Nanobody design against a Variovorax antibiotic biosynthesis monooxygenase family protein

Target, an antibiotic biosynthesis monooxygenase family protein from Variovorax: MIVEVAEFRVKAEDHAEFGKALATGVEKFLSRSRGYRSHRILGGIESLGRYLLVVQWESVEDHMHGFRGGPTFADWRAIISPFFVQPPKMEHFAISDES

Starting nanobody, numbered sequentially along the chain: QVQLVESGGGLVQAGDSLRLSCAASGLTSGIIAMGWFRQAPGREREFVASIRSSGTIRYGTDSVKGRFAISRDNAKNTMYLQMNSLKPEDTAVYYCAALLRSSDSTYDLYWGQGTQVTVSS

The predicted pose of the binder on its target:
């Protein structure tokens, strides 16, 4: 069980539109991938153009090989990438506590 | 229904240029974004470039940025990809994609049939 955190940067004026596009991409594609457990979408308060997508995966391999190397990754990119003003930043984390 | 038709592919030599076109028809709503993807044999389909209705452009990698230029004619609902200084590694089927709004909170994604680009050395 691991956590992916992806940071997206979009134009501030696209804040509401991107939030909807990101939710659509999760519903249609990401949440249906093997090893997906849960997600959270965080919209920036100080920066309206900043989003974090937090995803719980069974493993790094399910995310990196299963989803990103899988058949729907292009569909995912087609929905969200048009909004990016810079490449997304993504990292994986182990859960260090349980509260 | 919504159709995307790519054209402009072909066989060229390394260093040549090609211009791809993608014509959209049968639209039920305005296009939010259009983009190009490519798929080489045995590989996953990868993002090349996109353009939003606002004019915002994004390229997939630095290796295509500066060689490829995406543009759109909104009146014709047609997107173009100018590909300069082509390399053998650009060989792929190039697909057009379009993102349309289906409701206040959802989007529909459409793909074209693809056009082959082959760059020989």
């Amino acid at each position: 069980m691991i956590v992916e955190v992806a940071e997206f940067r979009v134009k501030a004026e696209d804040h509401a539109e991107f939030g909807k596009a990101l939710a659509t991409g999760v519903e249609k594609f990401l949440s249906r991938s093997r090893g997906y457990r849960s997600h959270r979408i965080l919209g920036g308060i100080e920066s309206l153009g900043r989003y974090l997508l937090v995803v719980q995966w069974e493993s790094v391999e399910d995310h990196m090989h299963g989803f990103r190397g899988g058949p729907t990754f292009a569909d995912w990119r087609a929905i969200i990438s048009p909004f990016f003003v810079q490449p997304p930043k993504m990292e994986h984390f182990a859960i260090s506590d349980e509260s | 229904q919504v159709q995307l038709v790519e054209s402009g592919g072909g066989l060229v030599q390394a260093g040549d240029s090609l211009r791809l076109s993608c014509a959209a028809s049968g639209l039920t709503s305005g296009i939010i974004a259009m983009g190009w993807f490519r798929q080489a044999p045995g590989r996953e389909r990868e993002f090349v470039a996109s353009i939003r209705s606002s004019g915002t452009i994004r390229y997939g990698t630095d290796s295509v940025k500066g060689r490829f230029a995406i543009s759109r004619d909104n009146a014709k609902n047609t997107m173009y990809l100018q590909m300069n200084s082509l390399k053998p590694e650009d060989t792929a089927v190039y697909y057009c994609a379009a993102l349309l709004r289906s409701s206040d909170s959802t989007y529909d994604l459409y793909w074209g049939q693809g056009t082959q680009v082959t760059v020989s050395s």

All structures and binding effects here are computed predictions that experiments would need to confirm.

Trial 1 makes the CDR2 replacements R52Y and R58F, and predicted binding is greatly reduced. Originally, R52 forms a salt bridge with target D14 and rests against target P82 and F83, while R58 touches target F84. The variant cannot be placed reliably, so there are no new contacts to explain the loss. The starting sequence remains the working design.

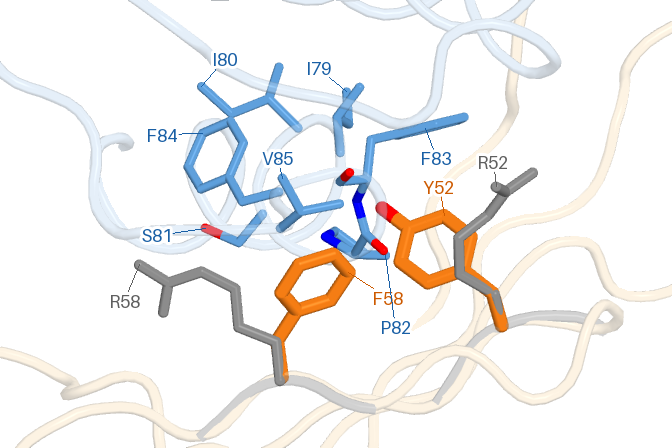
R52Y and R58F laid onto the earlier pose near target P82, F83 and F84, with old side chains gray, new ones orange and target residues blue. These views use one predicted model apiece and draw its polar contacts as dashes; the discussion ignores those that don't recur across predictions.

Trial 2 combines S50L in CDR2 with R101L in CDR3. The predicted effect is strongly negative, and both are dropped. L50 touches target P82 as the serine does, but L101 loses the salt bridge with target E17. Binder F37, F47 and T56 also lose contacts. Either the missing charge or crowding at position 50 could be responsible.

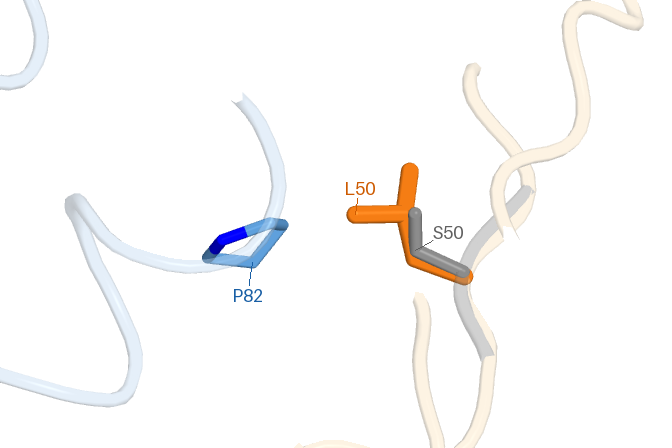
S50L beside target P82, with the old binder laid onto the new pose.

With R58D and D104Y, trial 3 is predicted to bind far more weakly and is not kept. D58 turns an unfavorable pairing of positive charges into a salt bridge with target R77, but gives up the contact with target F84. In CDR3, Y104 only grazes target K20, losing a backbone hydrogen bond. Correcting one apparent charge mismatch does not ensure a better design.

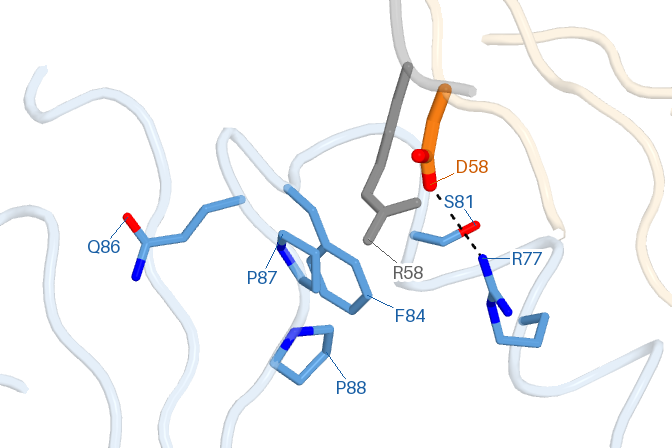
R58D near target R77, S81 and F84.

Trial 4 pairs T56D with Y107R, which is predicted to impair binding severely. In CDR3, Y107 hydrogen-bonds to target E17 and lies along a helix at E17, K20, A21 and T24; arginine retains only T24. D56 exchanges a hydrogen bond to target K11 for a potentially repulsive position near target D14. The nanobody shifts, and the pair is discarded.

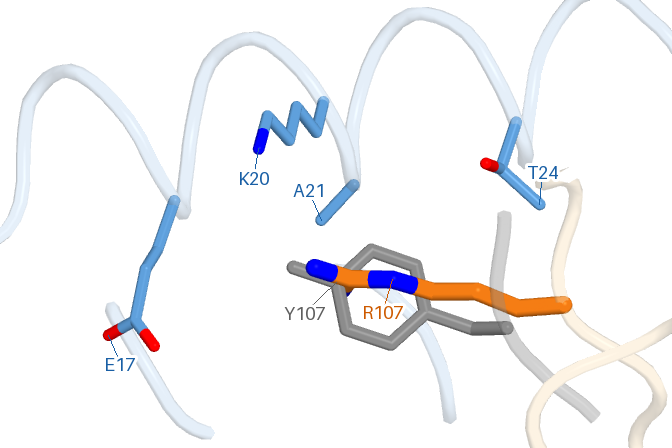
Y107R beside target E17, K20, A21 and T24.

Y107D and L109W, in trial 5, are predicted to be highly deleterious and are set aside. They remove the tyrosine and enlarge a leucine that sits against target D75 and A78. With no dependable model of the complex, the contacts cannot show which replacement matters more.

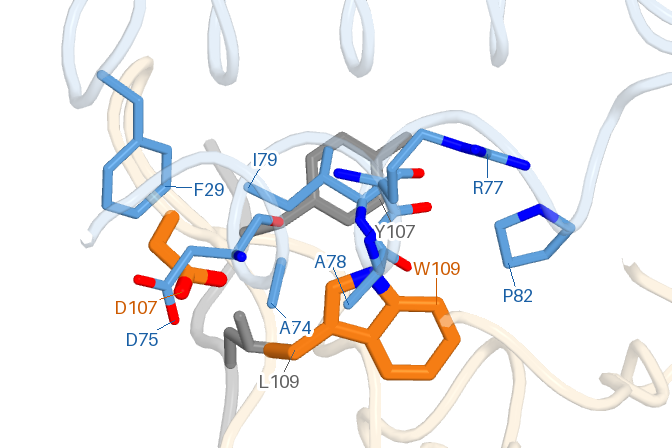
Y107D and L109W laid onto the earlier pose near target D75, A78 and I79.

Trial 6 tests Y107K alone, and predicted binding is reduced. The lysine keeps none of the tyrosine's contacts, and the nanobody moves, separating framework F37 from target A74 and R77. New salt bridges elsewhere do not compensate, so the replacement is not adopted. As with arginine and aspartate, a charged side chain seems poorly suited to covering target A21 and T24.

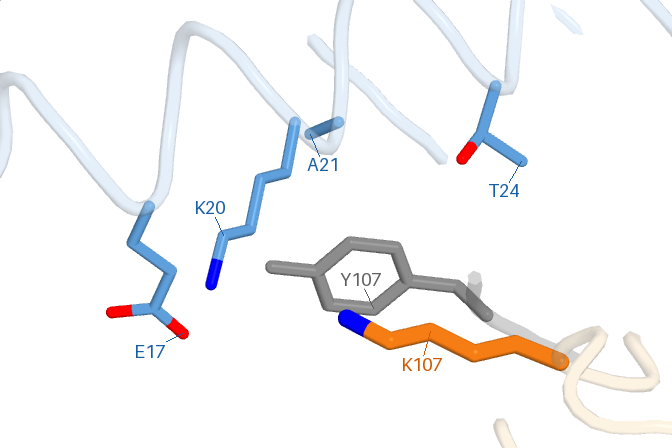
Y107K beside target E17, K20, A21 and T24.

In trial 7, R52Y with T106S has a large negative predicted effect. Y52 touches target F83 but loses target D14 and P82, and the nanobody is again displaced, although S106 gains a hydrogen bond to target K28. Neither is kept. Both variants carrying Y52 fare badly, hinting that the ring fits poorly, but neither tests it alone.

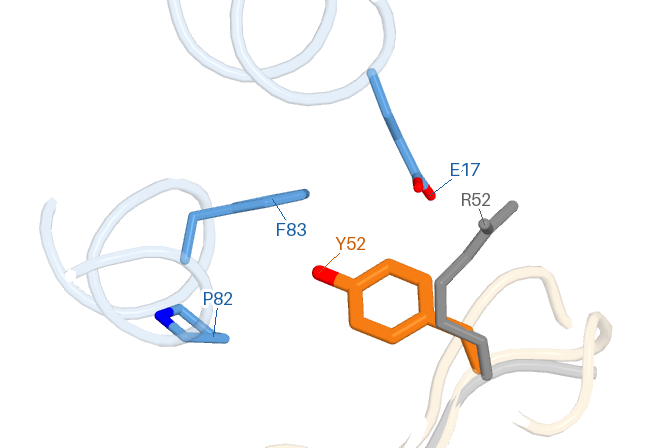
R52Y near target E17, P82 and F83, with the old binder laid onto the new pose.

Trial 8 makes the single replacement R52L, and predicted binding is improved. Leucine gives up the salt bridge with target D14 while staying against target P82 and F83. The useful part of the arginine therefore appears to be its hydrocarbon stem, and a compact nonpolar side chain may cover this patch without the cost of burying a charge. R52L enters the working design.

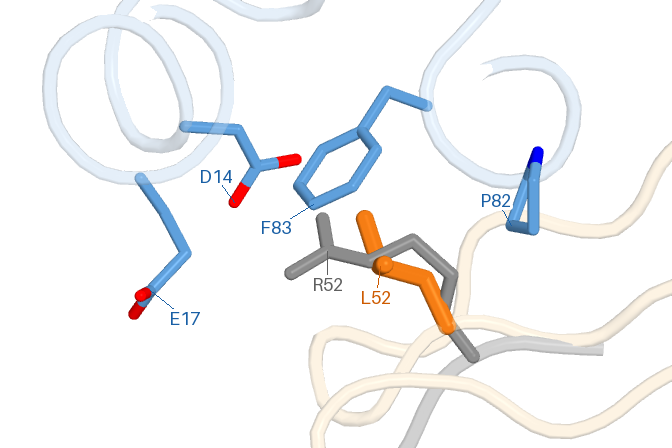
R52L beside target D14, E17, P82 and F83.

Trial 9 introduces S105F and Y107S, and the variant is predicted to bind more weakly. F105 loses a backbone hydrogen bond to target T24 and only brushes the helix. S107 has backbone hydrogen bonds with target T24 and K28 but none of the tyrosine's side-chain packing. Serine may be too small to cover this surface, though the pairing leaves that uncertain. The working design stays as it is.

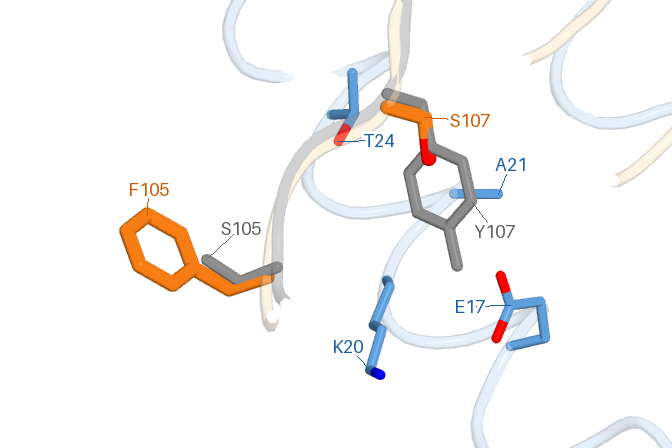
S105F and Y107S near target K20, A21 and T24.

L109F, in trial 10, is predicted to impair binding and is rejected. Phenylalanine keeps the leucine's contacts with target D75 and A78 and adds target I79. However, binder F37 loses target A74, F47 loses target R77, and S105 loses its hydrogen bond to target T24. The larger ring probably disturbs the surrounding fit, which would also be consistent with the tryptophan variant.

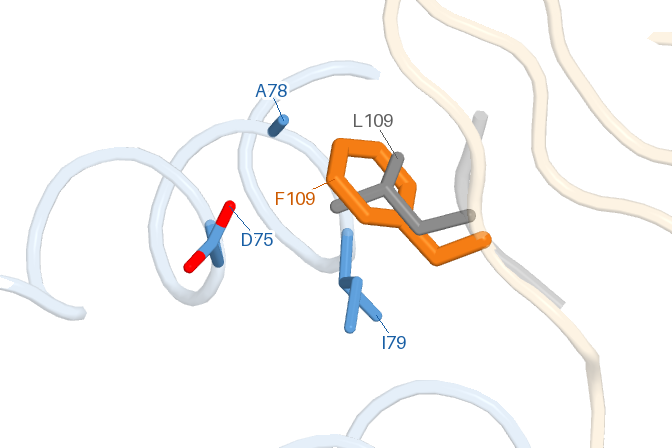
L109F beside target D75, A78 and I79.

Trial 11 combines I57T with Y107V, and the predicted effect is positive. Position 57 makes no lasting contact with the target before or after. V107 gives up the hydrogen bonds to target E17 but retains nonpolar contact with target A21 and T24, while binder I32 and L99 gain contact with target F83. A small hydrophobic side chain may let the loops settle closer while still covering the helix, although an indirect contribution from T57 cannot be excluded. Both join the working design.

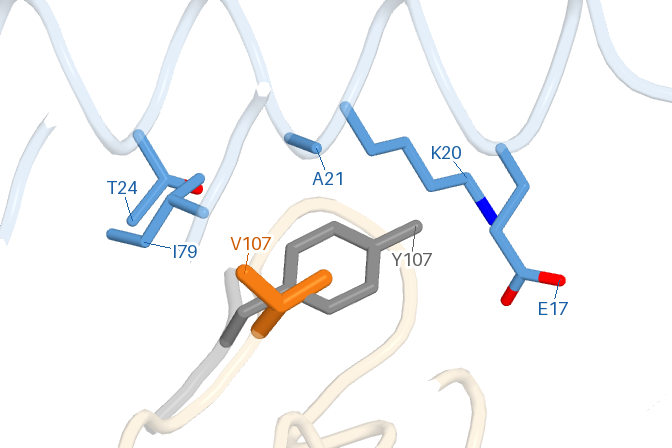
Y107V beside target K20, A21, T24 and I79.

With D104S and S105T in trial 12, predicted binding is essentially unchanged. Position 104 keeps its backbone hydrogen bond to target K20, and position 105 remains at the fringe of target K20 and T24. The side chains appear to contribute little, and the replacements are not carried forward.

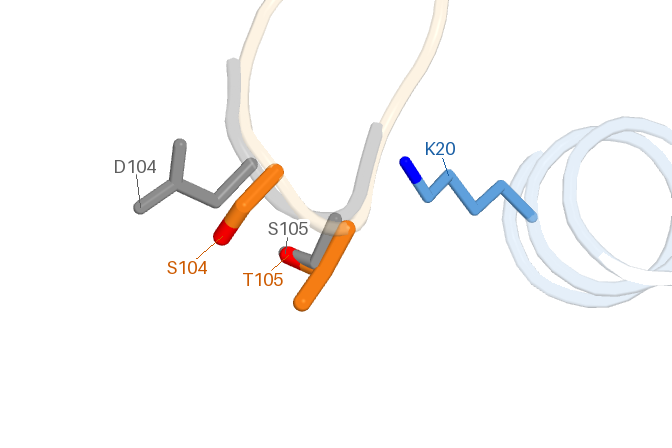
D104S and S105T near target K20.

Trial 13 tests L99I in CDR3, which is predicted to be about neutral. Isoleucine keeps target I79 but loses target F83. Nearby, binder V107 gains target K20 and I79, and L109 trades target I79 for F29. The hydrophobic contacts seem to redistribute without net gain, so L99 stays.

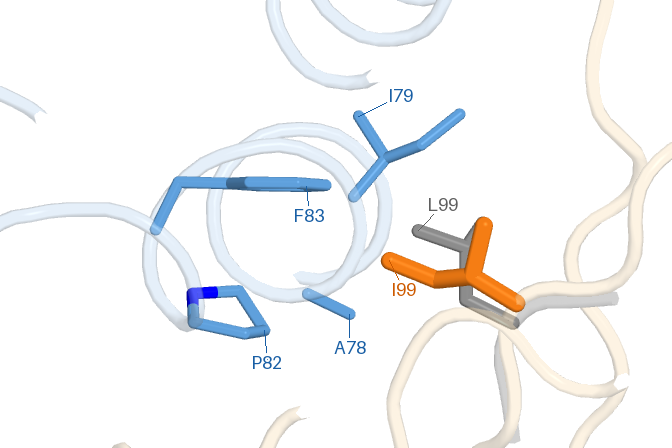
L99I among target A78, I79, P82 and F83.

T56G and A97M together, in trial 14, are predicted to be beneficial. At the base of CDR3, A97 hardly reaches target A78, whereas methionine lies against both A78 and P82, plausibly filling a gap. G56 gives up the hydrogen bond to target K11. Binder F47 moves from target R77 to S81 and P82, and S50 gains a hydrogen bond to the backbone of target P82. The contacts point toward methionine, but neither replacement is tested separately. Both enter the working design.

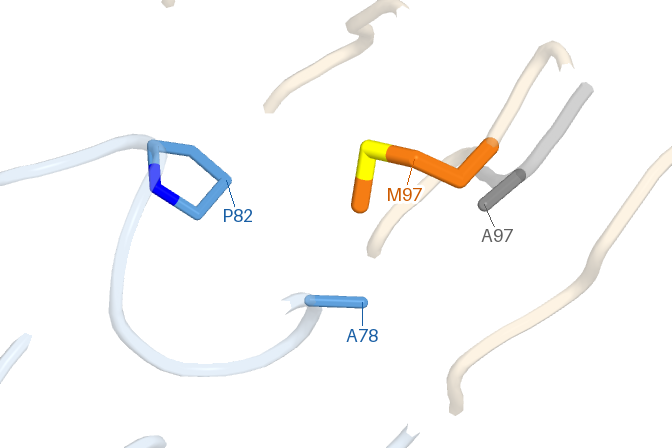
A97M beside target A78 and P82.

Trial 15 makes S54I in CDR2 and leaves predicted binding about the same. Serine only skims target D14, and isoleucine only skims target E13. The added hydrophobic group apparently finds little to cover at this acidic edge, and it is not retained.

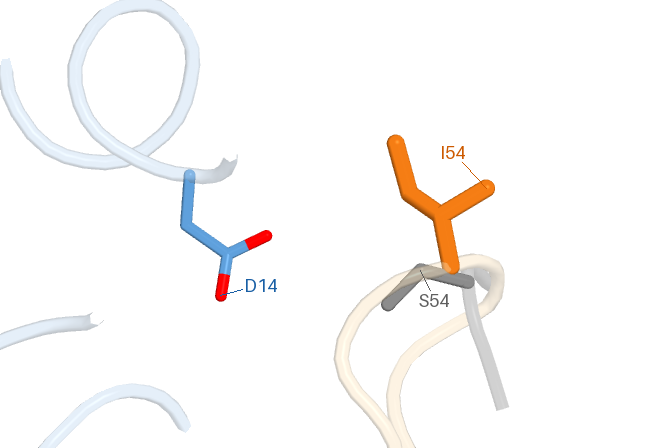
S54I near target D14.

In trial 16, I32L in CDR1 together with S50K is predicted to weaken binding sharply. L32 keeps target E17 but loses target F83. K50 preserves the serine's contacts with target P82, yet binder R58 loses its salt bridge with target D14 and its hydrogen bond to the backbone of target F83, both present in the working design. The long lysine may disrupt its neighbors, though L32 could share the blame. Both are dropped.

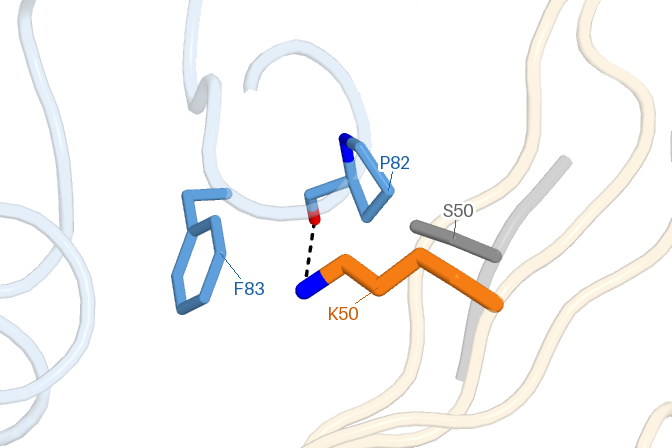
S50K beside target P82 and F83.

Trial 17 tests S50D alone, and predicted binding is greatly reduced. Aspartate loses the hydrogen bond to the backbone of target P82, binder F47 loses target S81 and P82, and R58 again parts from target D14. Unlike serine, a carboxylate cannot donate a hydrogen bond to a backbone carbonyl, and its charge is probably costly in this confined site. S50 stays.

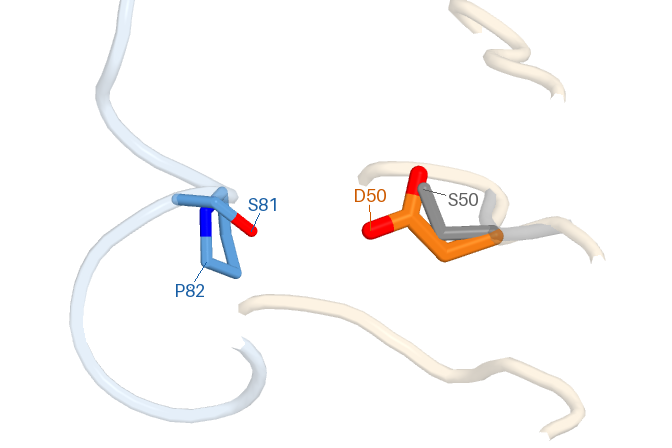
S50D near target S81 and P82, with the old binder laid onto the new pose.

Trial 18 pairs S50I with L52I, and the predicted effect is strongly negative. I50 touches target P82 without the hydrogen bond, I52 retains only target F83, and framework F37, R45 and F47 all lose contacts. Neither is kept. Every variant with a larger residue at position 50 fares badly, so the effect of I52 itself remains unclear.

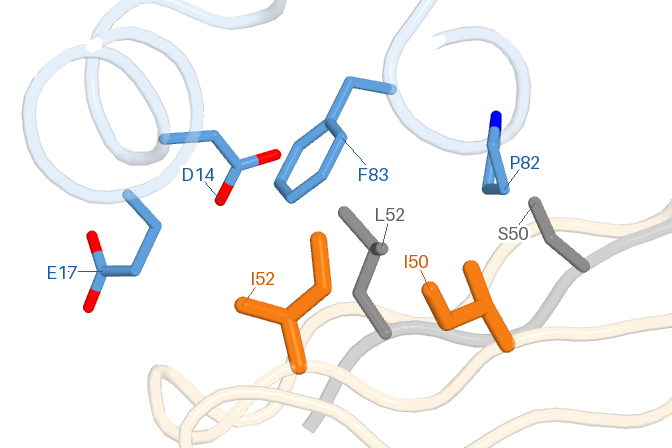
S50I and L52I near target P82 and F83.

The best design overall is the one from trial 14. It carries R52L, T56G, I57T, A97M and Y107V, and is predicted to bind far more tightly than the starting nanobody, with a confidently modelled interface.

Final sequence: QVQLVESGGGLVQAGDSLRLSCAASGLTSGIIAMGWFRQAPGREREFVASILSSGGTRYGTDSVKGRFAISRDNAKNTMYLQMNSLKPEDTAVYYCMALLRSSDSTVDLYWGQGTQVTVSS

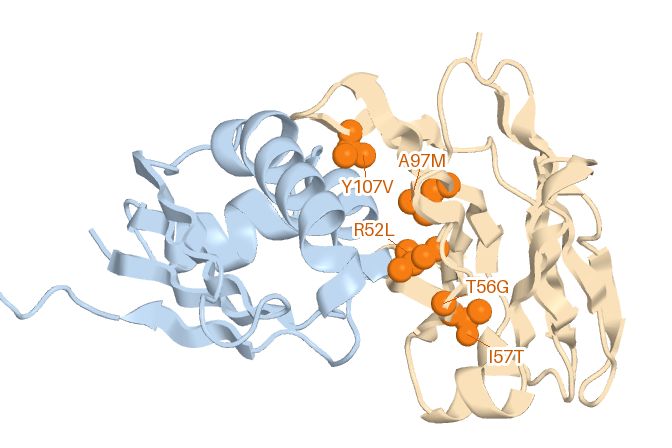
The whole final complex, with the target pale blue, the binder pale orange and side chains that differ from the start as orange spheres.

The predictions favor close nonpolar coverage of target A78, I79, P82 and F83. Binder I32, L52, M97 and L99 supply aliphatic side chains there, with leucine and isoleucine about equivalent at 99. Framework F37, F47 and W111 add aromatic contacts along the same target helix. Position 50 appears to need a small hydrogen-bond donor for the backbone of target P82, and serine is favored over everything else tried. Position 107 suits a compact hydrophobic residue against target K20, A21 and I79, and position 109 favors leucine against target F29, D75 and A78.

Around this core, the modelled salt bridges join binder R58 to target D14, R101 to target E17, D108 to target K28 and E44 to target R68, although none is tested in isolation. Binder positions 54, 104 and 105 tolerate some change without predicted gain. The predictions argue against larger or charged residues at 50, charges at 107, aromatic rings at 109 and, less certainly, tyrosine at 52. They also suggest that a polar contact is not always worth preserving, since every improving step gives one up while keeping or extending nonpolar contact.